# Design review: a helical minibinder against a PaaI family thioesterase

A tyrosine on a helix of the target, a bacterial PaaI family thioesterase, marked this site. With a nearby leucine and alanine it formed a hydrophobic patch, flanked by the target's N-terminal strand and by a loop leading into another strand.

Target sequence: MVAVESGRIRMRLSLRPEHLAPNGFLHAAVMITLADTACGYGALANLPQGASNFTTVELKCNFLGTARDGAIACDATPVHLGRSTQVWDAEVRDEASGQRLAMFRCTQLVLWPRS

Starting binder sequence: SNADEEVLRLLEALLFVMKNKDFMSKEEAMSRLESIKKKAKEALKKYPDNPEIQVVLKNVLRVAKQNMEIVQQ

The 73-residue binder met the site with helices 1 and 3. All structures and outcomes described here were computed from a structural model and, though plausible, remain unverified. Mutations were always in the binder, and each mutant was compared with its parent, the best design at that point.

## Helix 1 along the hydrophobic patch

The p.Leu11Lys/p.Lys19Ala mutant looked like a far worse binder than the parent in the prediction. Binder Leu11 had rested against target Tyr41, Leu44 and Ala45, and binder Lys19 had hydrogen-bonded to target Asn53 and Phe54. The mutant could not be placed reliably. Burying a charge was a plausible cause, though the lost bonds may also have mattered.

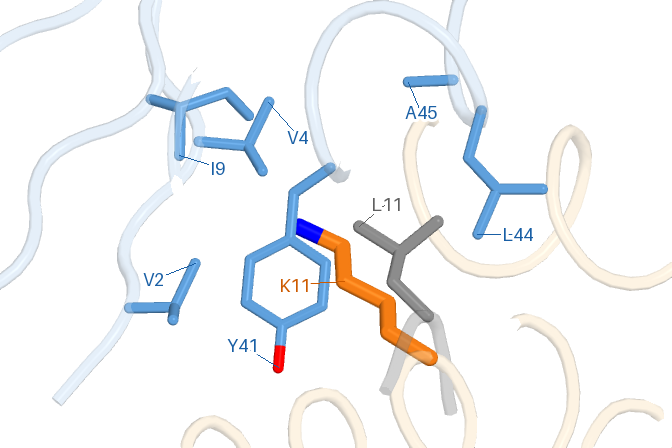
The p.Leu11Lys site, with the old side chain gray, the new one orange, and target residues including Tyr41, Leu44 and Ala45 blue. Throughout, dashed lines are the polar contacts of just the one model drawn; the discussion ignores those that don't recur across predictions.

The computed binding call for p.Asp4Ser/p.Met18Phe was a loss. Serine gave up the aspartate's hydrogen bond to the target Val4 backbone. Phenylalanine still touched target Leu44 and Asn53 but lacked the methionine's backbone bond to the latter, perhaps because a rigid ring fitted less easily.

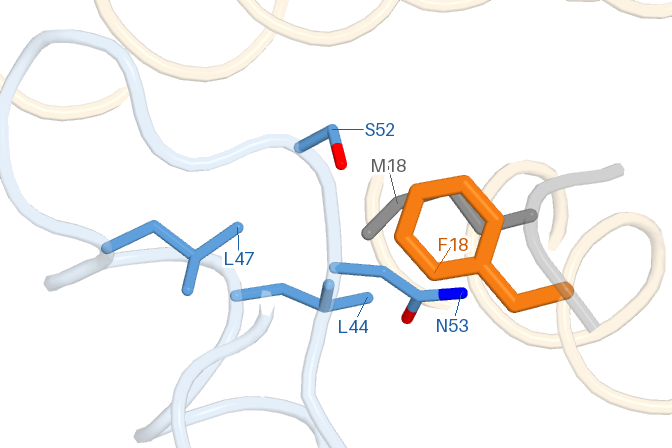
The p.Met18Phe site beside target Leu44 and Asn53.

## Helix 3 and the middle of helix 1

In predicted binding, p.Val55Lys/p.Val56Ile outperformed the parent. Binder position 55 had no lasting target contact before or after. The larger Ile56 kept target Ala45 and also reached target Val4, a possible source of the gain. Both mutations were carried forward.

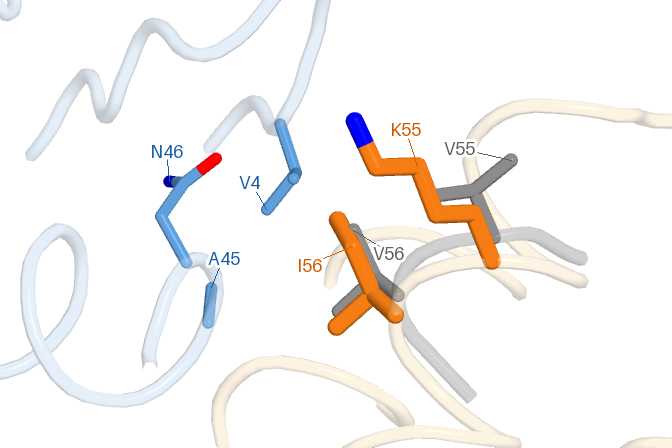
The p.Val55Lys/p.Val56Ile sites with target Val4, Ala45 and Asn46.

The p.Met18Arg/p.Glu52Asp mutant was modelled as a much poorer binder than the parent. Arginine hydrogen-bonded to target Asn53 and the Phe54 backbone but left target Leu44. The shorter aspartate lost the glutamate's bonds to the backbone of target Ser6 and Gly7, so either mutation could have been responsible.

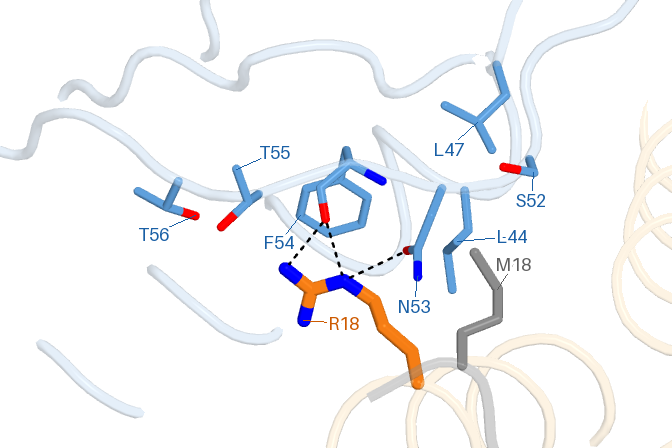
The p.Met18Arg site with target Leu44, Asn53 and Phe54.

For p.Glu12Leu/p.Leu15Val, the binding prediction was a large loss. Binder position 12 stayed against target Tyr41. At binder position 15, valine kept that tyrosine and touched target Leu44 but no longer reached target Gly40 or Phe54, suggesting that leucine's length helped fill the patch.

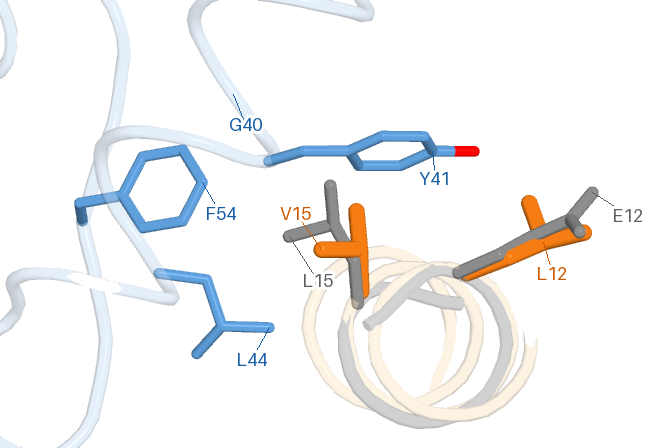
The p.Glu12Leu/p.Leu15Val sites with target Gly40, Tyr41, Leu44 and Phe54.

The expected binding of p.Met18Thr/p.Ile56Val paralleled the parent's, and the parent was kept. Threonine retained the backbone bond to target Asn53 and added a side-chain bond, but lost target Leu44, which binder Leu15 picked up. Valine lost contact with target Val4. These changes may have offset each other.

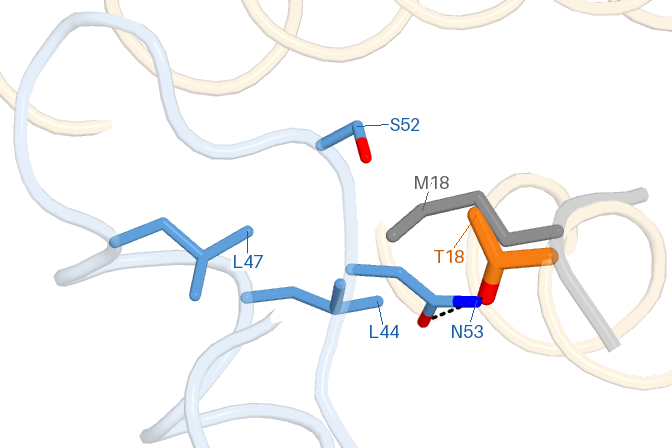
The p.Met18Thr site with target Leu44, Ser52 and Asn53.

## The rim at target Ser52 and Pro113

The p.Leu14Met/p.Gln66Leu mutant looked like a better binder than the parent in the model. Methionine met target Leu44 as leucine had. Binder Leu66 traded the glutamine's bond to the target Gly50 backbone for contact with target Pro113, while staying on target Ser52. A nonpolar side chain may have suited the proline ring, although neither mutation was tested alone. Both were kept.

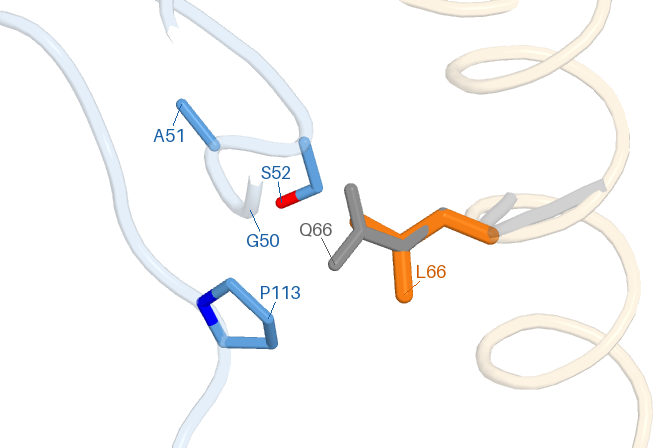
The p.Gln66Leu site with target Gly50, Ser52 and Pro113.

## The target's N-terminal strand, helix and Asn53 edge

The computed call for p.Asp4His/p.Met18Arg was a large loss of binding. Histidine added packing and a backbone bond at target Val4. Arginine again bonded to target Asn53 and Phe54, while target Leu44 lost its contacts with binder positions 14, 18 and 63, suggesting a loosened hydrophobic cluster.

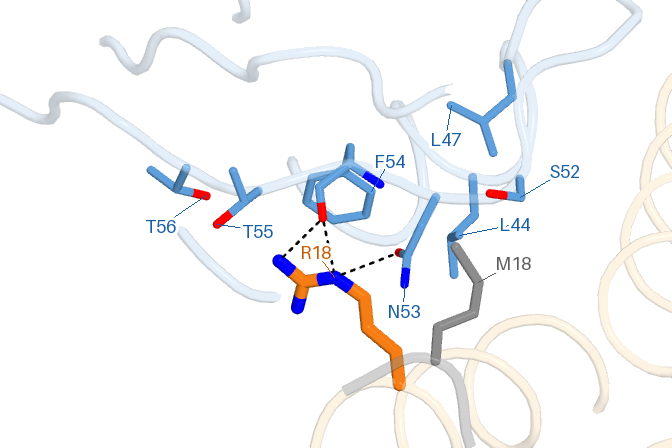
The p.Met18Arg site among target Leu44, Leu47, Asn53 and Phe54.

Predicted binding for p.Asp4His/p.Leu8Met roughly matched the parent's, and neither mutation was adopted. Histidine again bonded to the target Val4 backbone. Methionine kept the leucine's contacts with target Val4 and Tyr41 but lost target Met1 and Ile9, apparently preserving enough nonpolar cover.

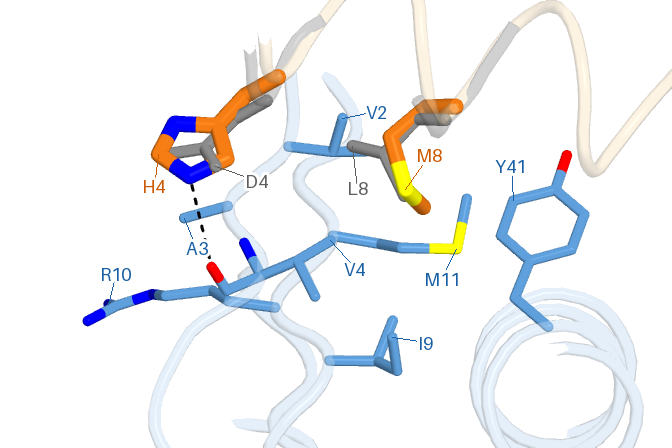
The p.Asp4His/p.Leu8Met sites with target Ala3, Val4, Ile9 and Tyr41.

The p.Met18Arg/p.Ile56Val mutant was predicted to bind far worse than the parent. Arginine made the same polar contacts, and target Leu44 again lost binder positions 14, 18 and 63. Valine lost target Val4, but it had also done so in a neutral mutant, which cast more suspicion on arginine.

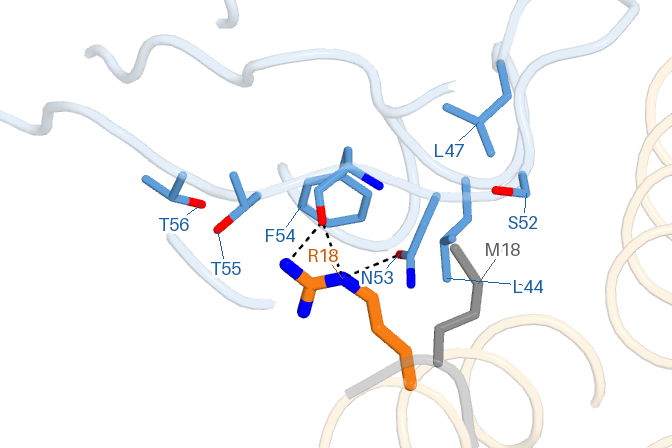
The p.Met18Arg site near target Leu44, Ser52, Asn53 and Phe54.

The modelled binding call for p.Asp4Val/p.Leu11Tyr was a loss. Valine gave up the aspartate's contact with target Ala3. Tyrosine kept the leucine's partners, target Tyr41, Leu44 and Ala45, but binder Ile56 came off that alanine, possibly through crowding by the ring.

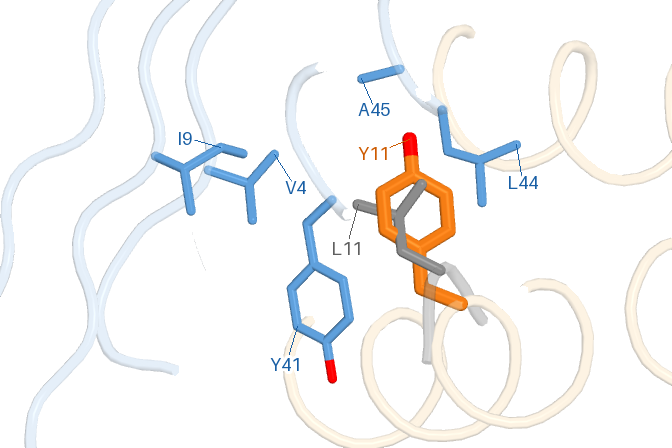
The p.Leu11Tyr site with target Tyr41, Leu44 and Ala45.

The p.Val7Ala/p.Ile56Val mutant outperformed the parent in computed binding. Binder Val7 had only grazed target Val4, whereas alanine settled against it, and binder Val56 now reached it too. Binder Ile53 joined them, and binder Asp4 regained its bond to that residue's backbone. Smaller side chains may have let the strand sit closer. Both mutations were carried forward, restoring the original valine at position 56.

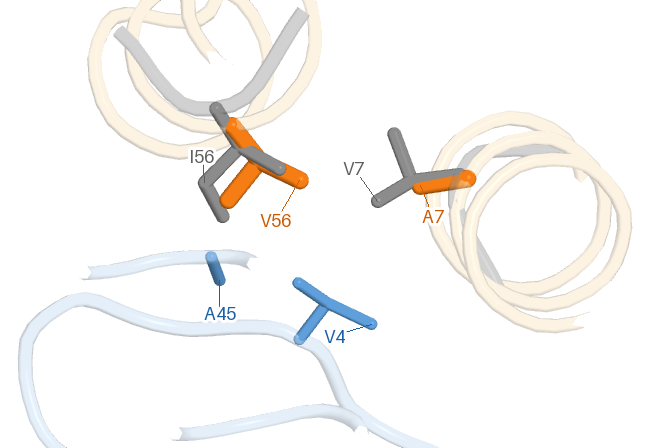
The p.Val7Ala/p.Ile56Val sites with target Val4 and Ala45.

The p.Met18Arg/p.Val71Ala mutant looked like a far weaker binder than the parent in the prediction. Binder position 71 had no persistent target contact in either form. Arginine again exchanged packing against target Leu44 for polar contacts, and binder Met14 also left that leucine.

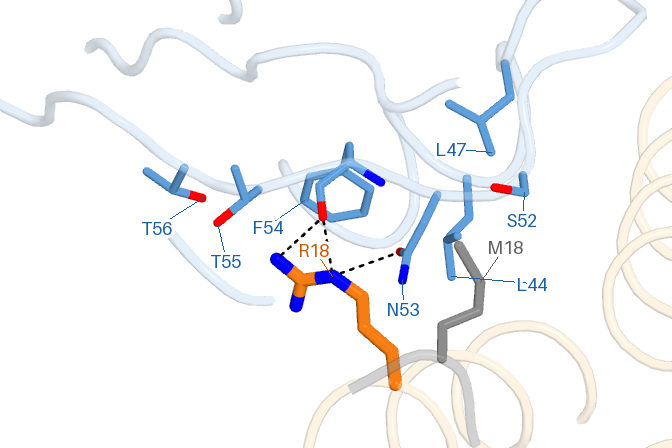
The p.Met18Arg site beside target Leu44, Asn53 and Phe54.

For p.Leu8Asn/p.Glu12Arg, the predicted call was a loss of binding. Asparagine kept target Val2 but lost the leucine's contacts with target Val4 and Tyr41. Arginine only brushed that tyrosine, where glutamate had lain against it. Reduced cover of the ring was a likely cost.

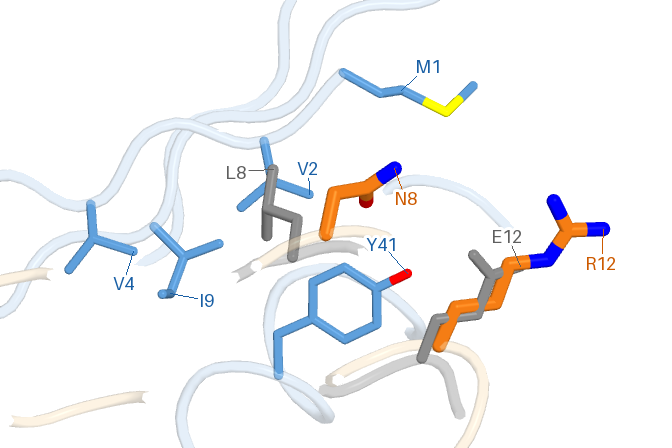
The p.Leu8Asn/p.Glu12Arg sites with target Val2, Val4 and Tyr41.

Modelled binding of p.Ala3Pro/p.Met18Arg fell far below the parent's. Neither residue at binder position 3 engaged the target steadily, although proline could have altered the start of the helix. Arginine repeated its bonds to target Asn53 and Phe54, while binder positions 18 and 63 lost target Leu44.

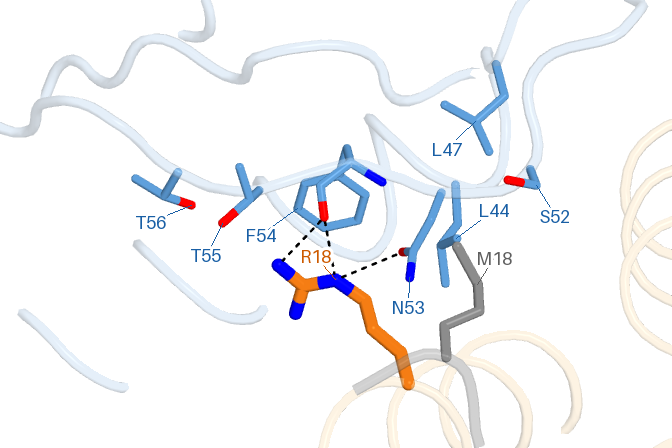
The p.Met18Arg site with target Leu44, Leu47 and Ser52 through Thr56.

## The target loop from Leu47 to Ala51

The p.Val63Tyr/p.Asn67Gln mutant was computed to be a far worse binder than the parent. Tyrosine bonded to the backbone of target Leu47 and Pro48 but surrendered the valine's contact with target Leu44. Glutamine kept the asparagine's bond to target Ser52. Binder Asn59 and Arg62 lost bonds to the backbone of target Leu44 and Leu47, respectively, suggesting that the added bulk displaced them.

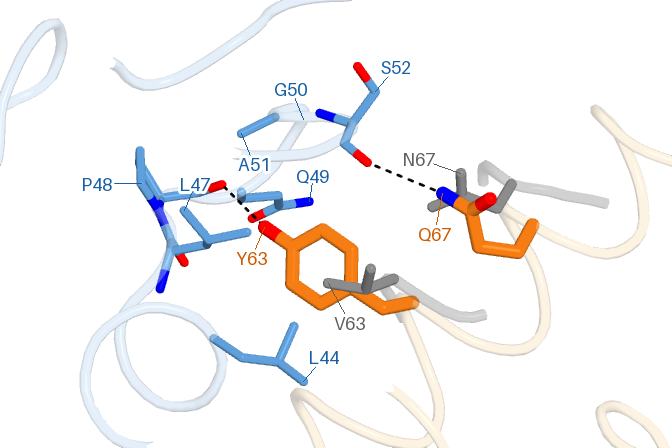
The p.Val63Tyr/p.Asn67Gln sites with target Leu44, Leu47, Pro48 and Ser52.

## The whole interface

The best design carried p.Val7Ala/p.Leu14Met/p.Val55Lys/p.Gln66Leu. It was predicted to bind far better than the starting design, with a confidently modelled interface.

Final binder sequence: SNADEEALRLLEAMLFVMKNKDFMSKEEAMSRLESIKKKAKEALKKYPDNPEIQKVLKNVLRVAKLNMEIVQQ

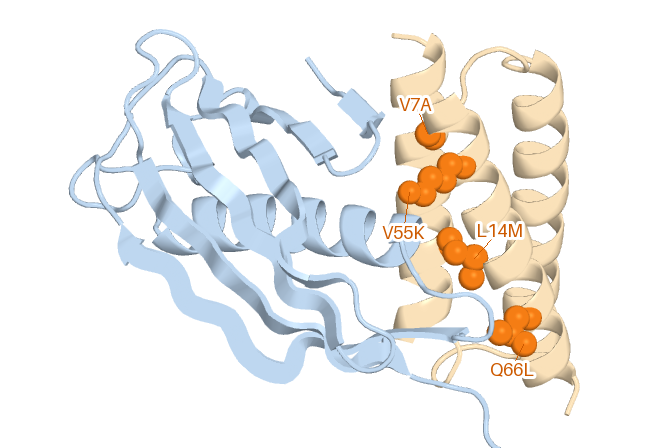
The final complex, with the target pale blue, the binder pale orange and side chains that differ from the start as orange spheres.

The predictions favored aliphatic cover of target Tyr41, Leu44 and Ala45, supplied by binder Leu8, Leu11, Met14, Leu15, Met18 and Val63. Methionine at 8 and threonine at 18 appeared tolerable in the pairs tested. Around target Val4, the preference was for compact binder Ala7 and Val56 together, and nonpolar binder Leu66 appeared to suit target Pro113. Polar binder Asp4, Glu52, Asn59, Arg62 and Asn67 bordered this core with hydrogen bonds to the target backbone.

The predictions most consistently disfavored arginine at binder position 18: every mutant carrying it fared far worse, whatever its partner mutation. Since threonine also left target Leu44 without a net penalty, arginine's charge or bulk was the likelier problem. Weaker evidence, each time from one paired mutant, argued against a ring at binder positions 11, 18 or 63, a charge at 11, a polar residue at 8 and a shorter one at 15. New hydrogen bonds did not appear to repay disturbing the hydrophobic core.